Interviewer: The target is a contact-dependent growth inhibition system immunity protein from Micromonospora, or possibly one domain of it: MATIEQLERSVWPDPGSDASFLVTRCAHLRRKPLAEFTVEDLRMMLGQEIGVPALLPLAVQVLLRDPLVEGDYYPGDLLSNVLRLPD

The starting design is a 93-residue minibinder: LRKKLIKAIIKAFKSSKSPEVKKELPKFKEALKLLRSAKPDDPKDEEDKKDPKKKEKFKLGKKLAKKLAKNIKLLAKHDKNFRDILAEAFKNQ

Where do they meet?

Designer: Binder helices lie across the target's nonpolar Val60, Leu64, Pro67 and Leu83, with arginines reaching its Asp87. A binder loop runs past target Phe21, Leu22, Arg43 and Tyr73. All structures and binding outcomes here are predictions from modelling, not measurements.

Interviewer: Call the best design so far the parent. How would you characterise p.Lys54Trp + p.Gly61His?

Designer: Improved predicted binding, so both are kept. Neither old residue holds a steady contact. Now Trp54 rests against target Tyr73, and His61 packs against and hydrogen-bonds to target Arg84. Both rings plausibly fill unused space, but the pose also shifts, so neither gets sole credit.

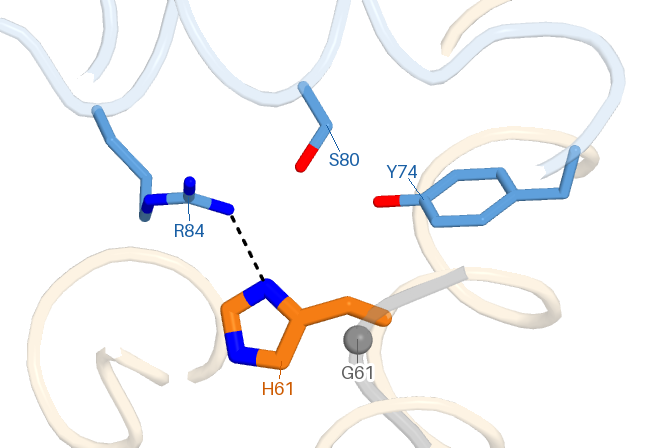
The p.Gly61His site near target Tyr74, Ser80 and Arg84, with the old binder overlaid on the new pose, the old side chain gray, the new orange and target residues blue. The close-ups each come from a single predicted structure, whose polar contacts are dashed; the text goes by what most predictions agree on, which may be fewer bonds.

Interviewer: Is p.Arg2Leu + p.Leu68Lys expected to bind less well than the parent?

Designer: Yes, far weaker binding is predicted, and no reliable pose emerges. In the parent, Arg2 hydrogen-bonds to the target backbone at Leu83 and Leu85 and pairs with its Asp87, while binder Leu68 touches target Leu83. Losing those bonds or placing a charge against leucine could each be responsible.

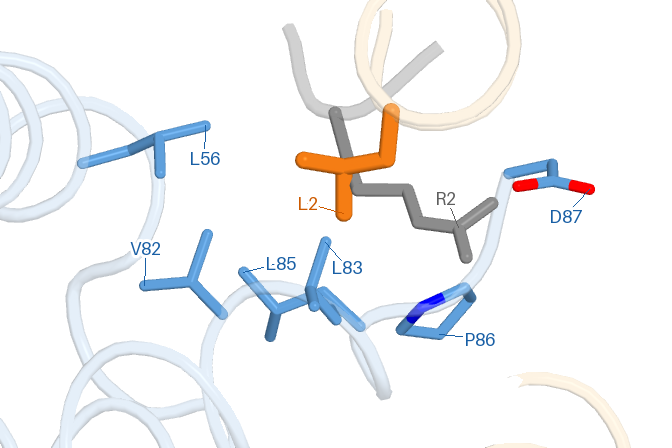
The p.Arg2Leu site with target Leu83, Leu85 and Asp87.

Interviewer: Is p.Ala69Pro + p.Ile72Val predicted to make a weaker binder?

Designer: Yes, a much weaker one in prediction, again without a dependable pose. Both original residues sit against target Pro67, and Ala69 also meets target Leu68. Proline may distort the fourth helix, and valine has less reach, but their effects cannot be separated.

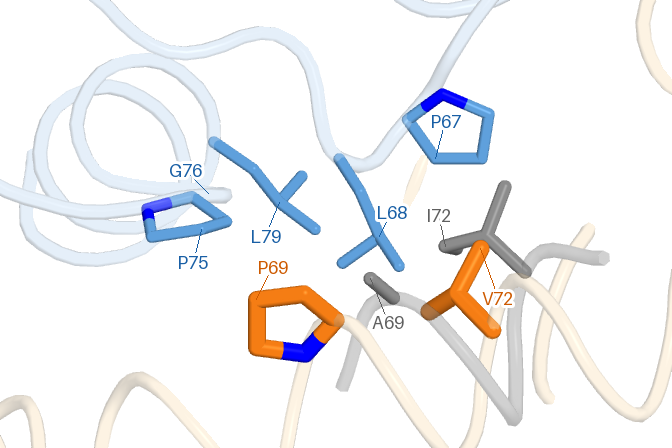
The p.Ala69Pro + p.Ile72Val sites with target Pro67, Leu68 and Leu79.

Interviewer: Would p.Leu32Asn be expected to lose grip on the target?

Designer: Yes, its modelled grip loosens. Leu32, in the second helix, nestles against target Leu83, which asparagine only grazes. A polar amide is probably a poor partner for that hydrocarbon surface.

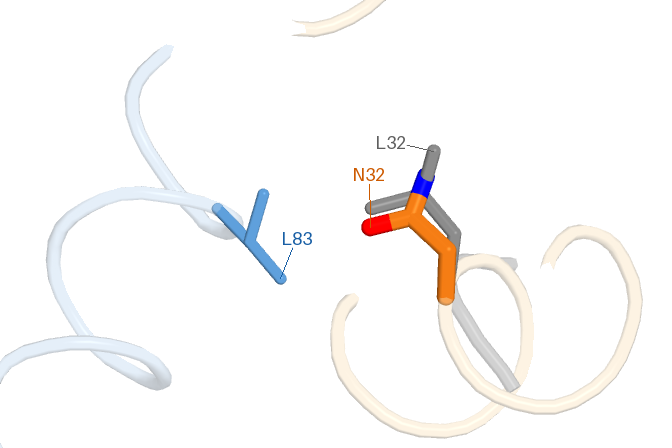
The p.Leu32Asn site with target Leu83.

Interviewer: What is the outcome of p.Leu35Val?

Designer: Impaired predicted binding. Leu35, a helical turn along, contacts target Ser80, Leu83 and Arg84. Valine only brushes Ser80 and Arg84. Both side chains are nonpolar, so length seems to matter.

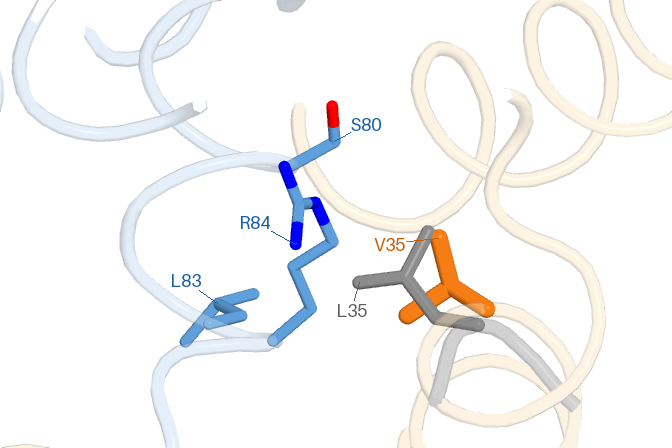
The p.Leu35Val site with target Ser80, Leu83 and Arg84.

Interviewer: Should we expect p.Ala38Val to bind less well?

Designer: No, better binding is expected, and this becomes the parent. Ala38, in a loop, has no steady contact, and valine hardly reaches target Arg84. The benefit may be indirect: binder Arg36 gains hydrogen bonds to the target backbone at Leu83 and Leu85, although binder Arg2 loses its bonds to Leu83 and Asp87.

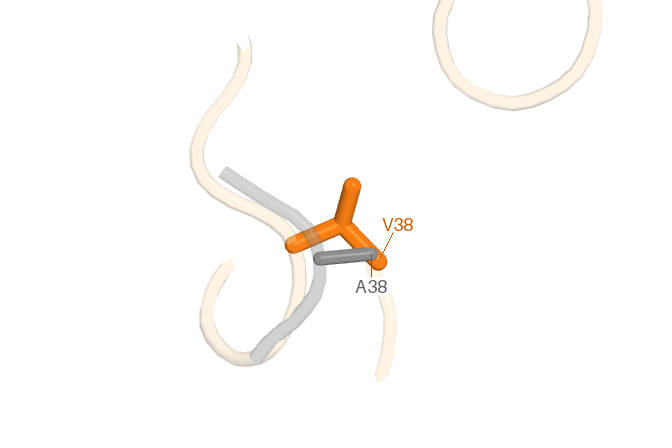
The p.Ala38Val site, with no target residue close enough to draw.

Interviewer: I wonder whether p.Leu1Glu + p.Lys3His weakens predicted binding.

Designer: It is predicted to be about equivalent, so the parent stays. Glutamate gives up Leu1's contacts with target Pro53 and Leu56, while histidine, like Lys3, touches target Asp87. The binder's tip seems fairly tolerant.

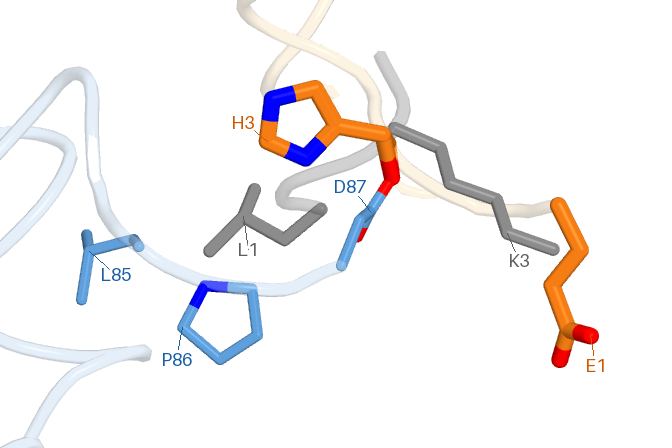
The p.Leu1Glu + p.Lys3His sites near target Leu85, Pro86 and Asp87, with the old binder overlaid on the new pose.

Interviewer: Would the modelled grip loosen with p.Arg36Gln + p.Phe82Tyr?

Designer: Yes, the computed grip loosens. Glutamine loses Arg36's backbone hydrogen bonds and its salt bridge to target Asp87, though binder Arg2 picks up some of that role. In the fifth helix, tyrosine loses Phe82's contact with target Leu64, perhaps because its hydroxyl fits poorly. Either loss could matter.

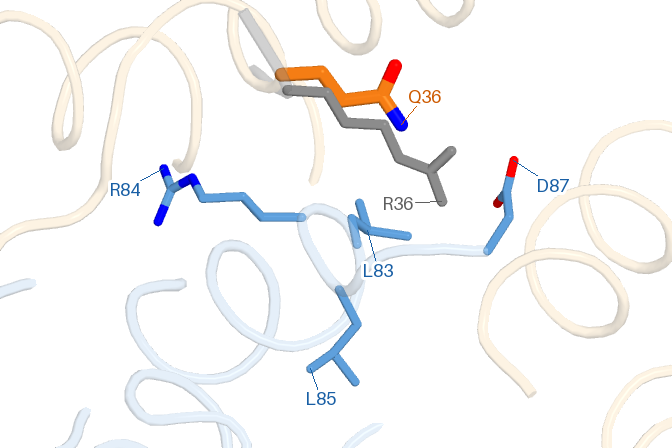
The p.Arg36Gln site with target Leu83, Arg84, Leu85 and Asp87.

Interviewer: Characterise p.Arg36Lys + p.Phe58Ile.

Designer: Essentially unchanged predicted binding, and neither is kept. Lysine still lies against target Arg84 but also lacks Arg36's hydrogen bonds and salt bridge, so those appear dispensable here. Phe58 touches target Tyr73 and Tyr74, and isoleucine retains only Tyr74. One substitution could be masking the other.

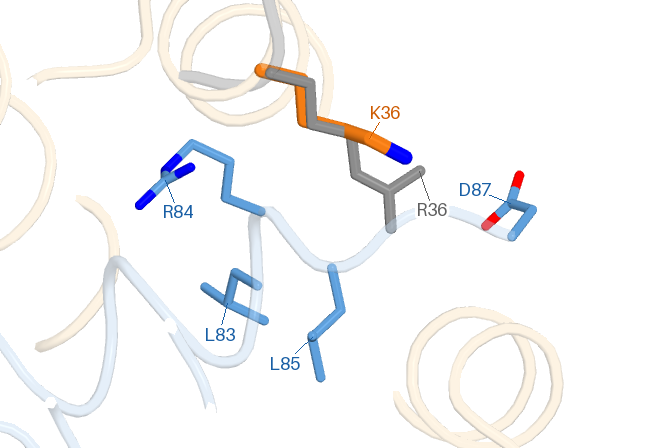
The p.Arg36Lys site with target Leu83, Arg84, Leu85 and Asp87.

Interviewer: Is p.Leu1Met + p.Ile9Met expected to bind less well?

Designer: Yes, weaker binding is predicted. Met1 keeps target Leu56 but loses Pro53, and Met9 loses Ile9's faint touch on target Leu83. Since the Glu1 design sheds more at the tip without penalty, I suspect position 9, but nothing isolates it.

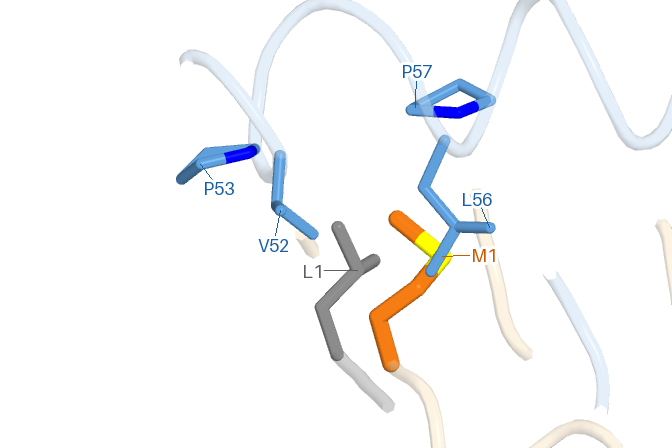
The p.Leu1Met site with target Val52, Pro53, Leu56 and Pro57.

Interviewer: Is p.Phe58Met predicted to make a weaker binder?

Designer: A stronger one, in the prediction, and it is carried forward. Methionine contacts target Tyr73 and Tyr74 just as phenylalanine does, and binder Trp54 regains its contact with Tyr73. A flexible chain may fit these rings better, though the contacts alone don't establish why.

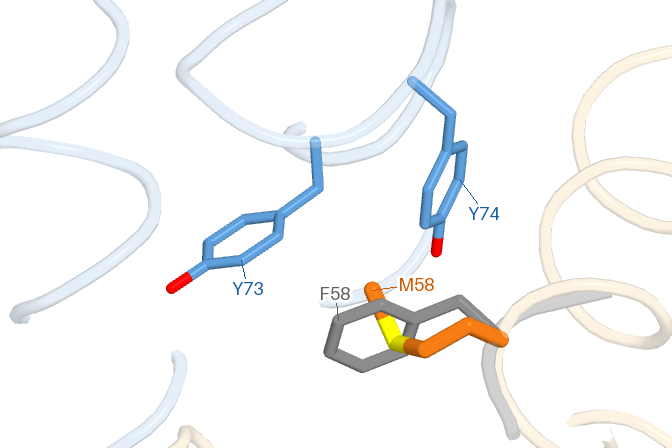
The p.Phe58Met site with target Tyr73 and Tyr74.

Interviewer: Would p.Ala87Leu be expected to lose grip?

Designer: No, its modelled grip stays about the same, so the parent stands. Leucine reaches target Gln61 and Leu64, where alanine has no steady contact. Extra contact does not guarantee a better design.

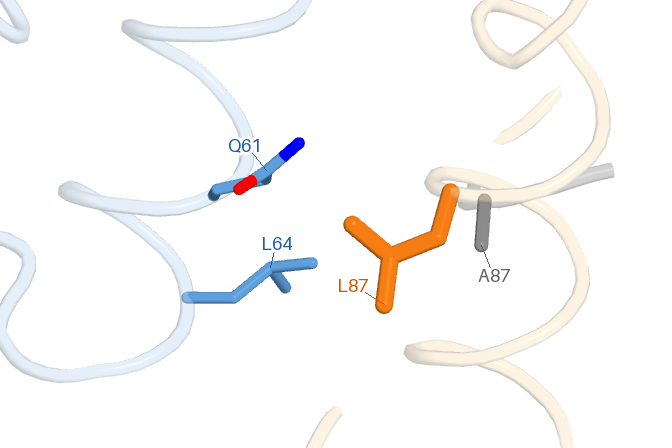
The p.Ala87Leu site with target Gln61 and Leu64.

Interviewer: How does p.Asp45Ile fare?

Designer: Predicted binding is severely impaired. Asp45 only skims target Ser20 and Phe21, and isoleucine skims target Leu22. Nearby, however, binder Asp42 loses its contact with Leu22, and binder Lys44 loses its backbone hydrogen bond to Phe21. Aspartate may support a loop shape that a branched, nonpolar residue disrupts.

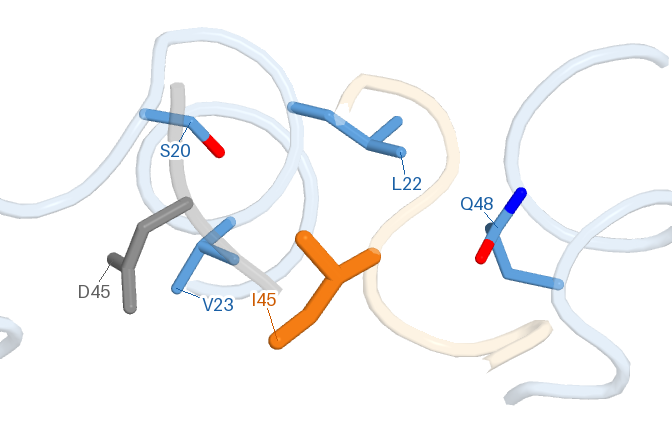
The p.Asp45Ile site near target Ser20, Leu22 and Gln48, with the old binder overlaid on the new pose.

Interviewer: Should we expect p.Lys39Asp + p.Asp42Glu to bind less well?

Designer: No, better binding is expected, and both are kept. Lys39 puts a positive side chain against target Arg84, whereas aspartate forms a salt bridge with it. Glu42 preserves Asp42's contact with target Leu22 and salt bridge to target Arg43, despite approaching the like-charged target Glu40. The charge reversal is the tempting explanation, but it isn't isolated.

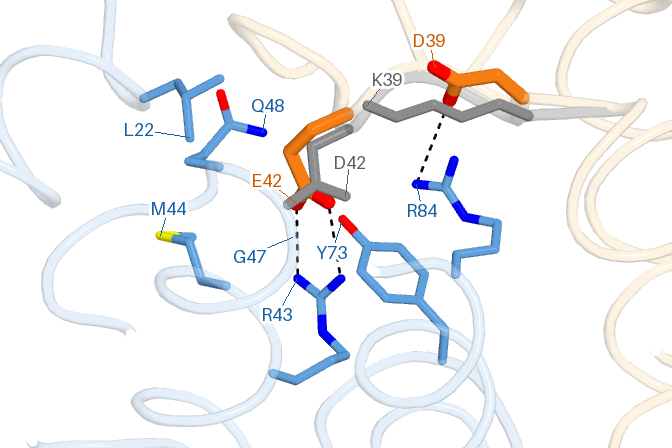
The p.Lys39Asp + p.Asp42Glu sites with target Leu22, Arg43 and Arg84.

Interviewer: Might p.Arg2Ile weaken predicted binding?

Designer: Yes, it is predicted to be far weaker. In this parent, Arg2 simply lies against target Leu85 and Pro86. Isoleucine trades Pro86 for target Val82, and binder Arg36 loses its packing on target Arg84. That hardly explains so large a drop, but together with the Leu2 design it suggests a need for arginine's length or charge.

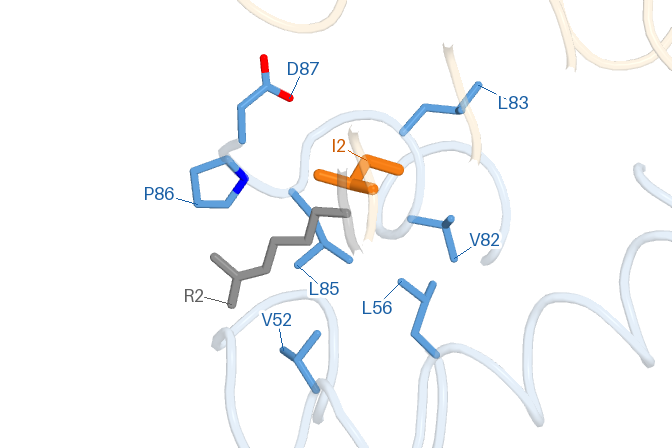
The p.Arg2Ile site with target Val82, Leu85, Pro86 and Asp87.

Interviewer: Would the modelled grip loosen with p.Phe13Leu?

Designer: Yes, the computed grip loosens greatly. Neither residue steadily contacts the target, yet binder Asp39 loses its salt bridge to target Arg84, and binder Met58 loses target Tyr73. Phe13, in the first helix, may support the fold that positions them.

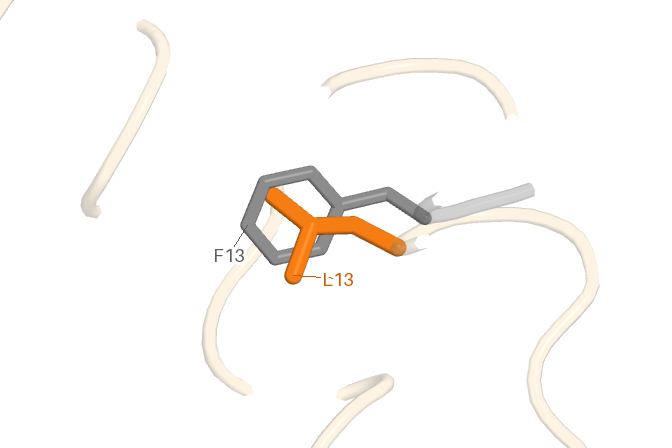
The p.Phe13Leu site, with no target residue close enough to draw.

Interviewer: Which design is best overall?

Designer: The one carrying p.Ala38Val + p.Lys39Asp + p.Asp42Glu + p.Lys54Trp + p.Phe58Met + p.Gly61His. It has a confidently modelled interface and is predicted to bind far better than the start: LRKKLIKAIIKAFKSSKSPEVKKELPKFKEALKLLRSVDPDEPKDEEDKKDPKWKEKMKLHKKLAKKLAKNIKLLAKHDKNFRDILAEAFKNQ

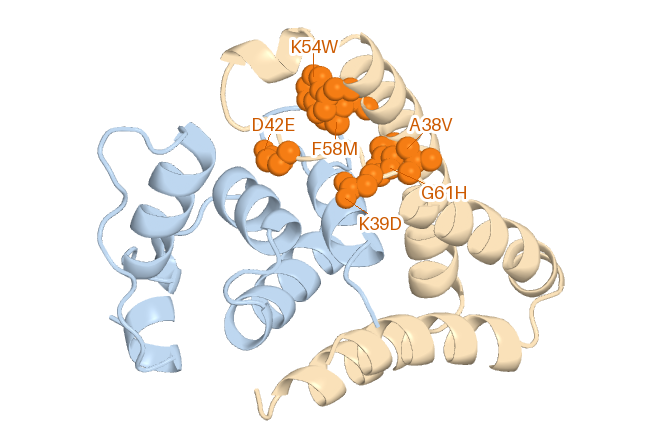
The whole final complex, with the target pale blue, the binder pale orange and side chains differing from the start as orange spheres.

Interviewer: What does this target want from a binder?

Designer: The predictions favor leucines at binder positions 32 and 35 against target Leu83, and methionine at 58 against the target's tyrosines. Valine at 38 appears to help indirectly. Trp54 beside target Tyr73 and His61 beside target Arg84 are favored as a pair, as are acids at 39 and 42 facing target Arg84 and Arg43. Binder Ala69, Ile72, Phe82, Leu86 and Phe90 cover the nonpolar stretch from target Leu56 to Leu68, though their individual importance is untested.

The predictions also favor keeping the binder's Arg2, Phe13 and Asp45, however modest their contacts look, and probably a long, positive side chain at 36. They argue against a polar residue at 32, a shorter one at 35, and isoleucine at 2 or 45. Proline at 69 and lysine at 68 are also suspect, although each appears only alongside another substitution.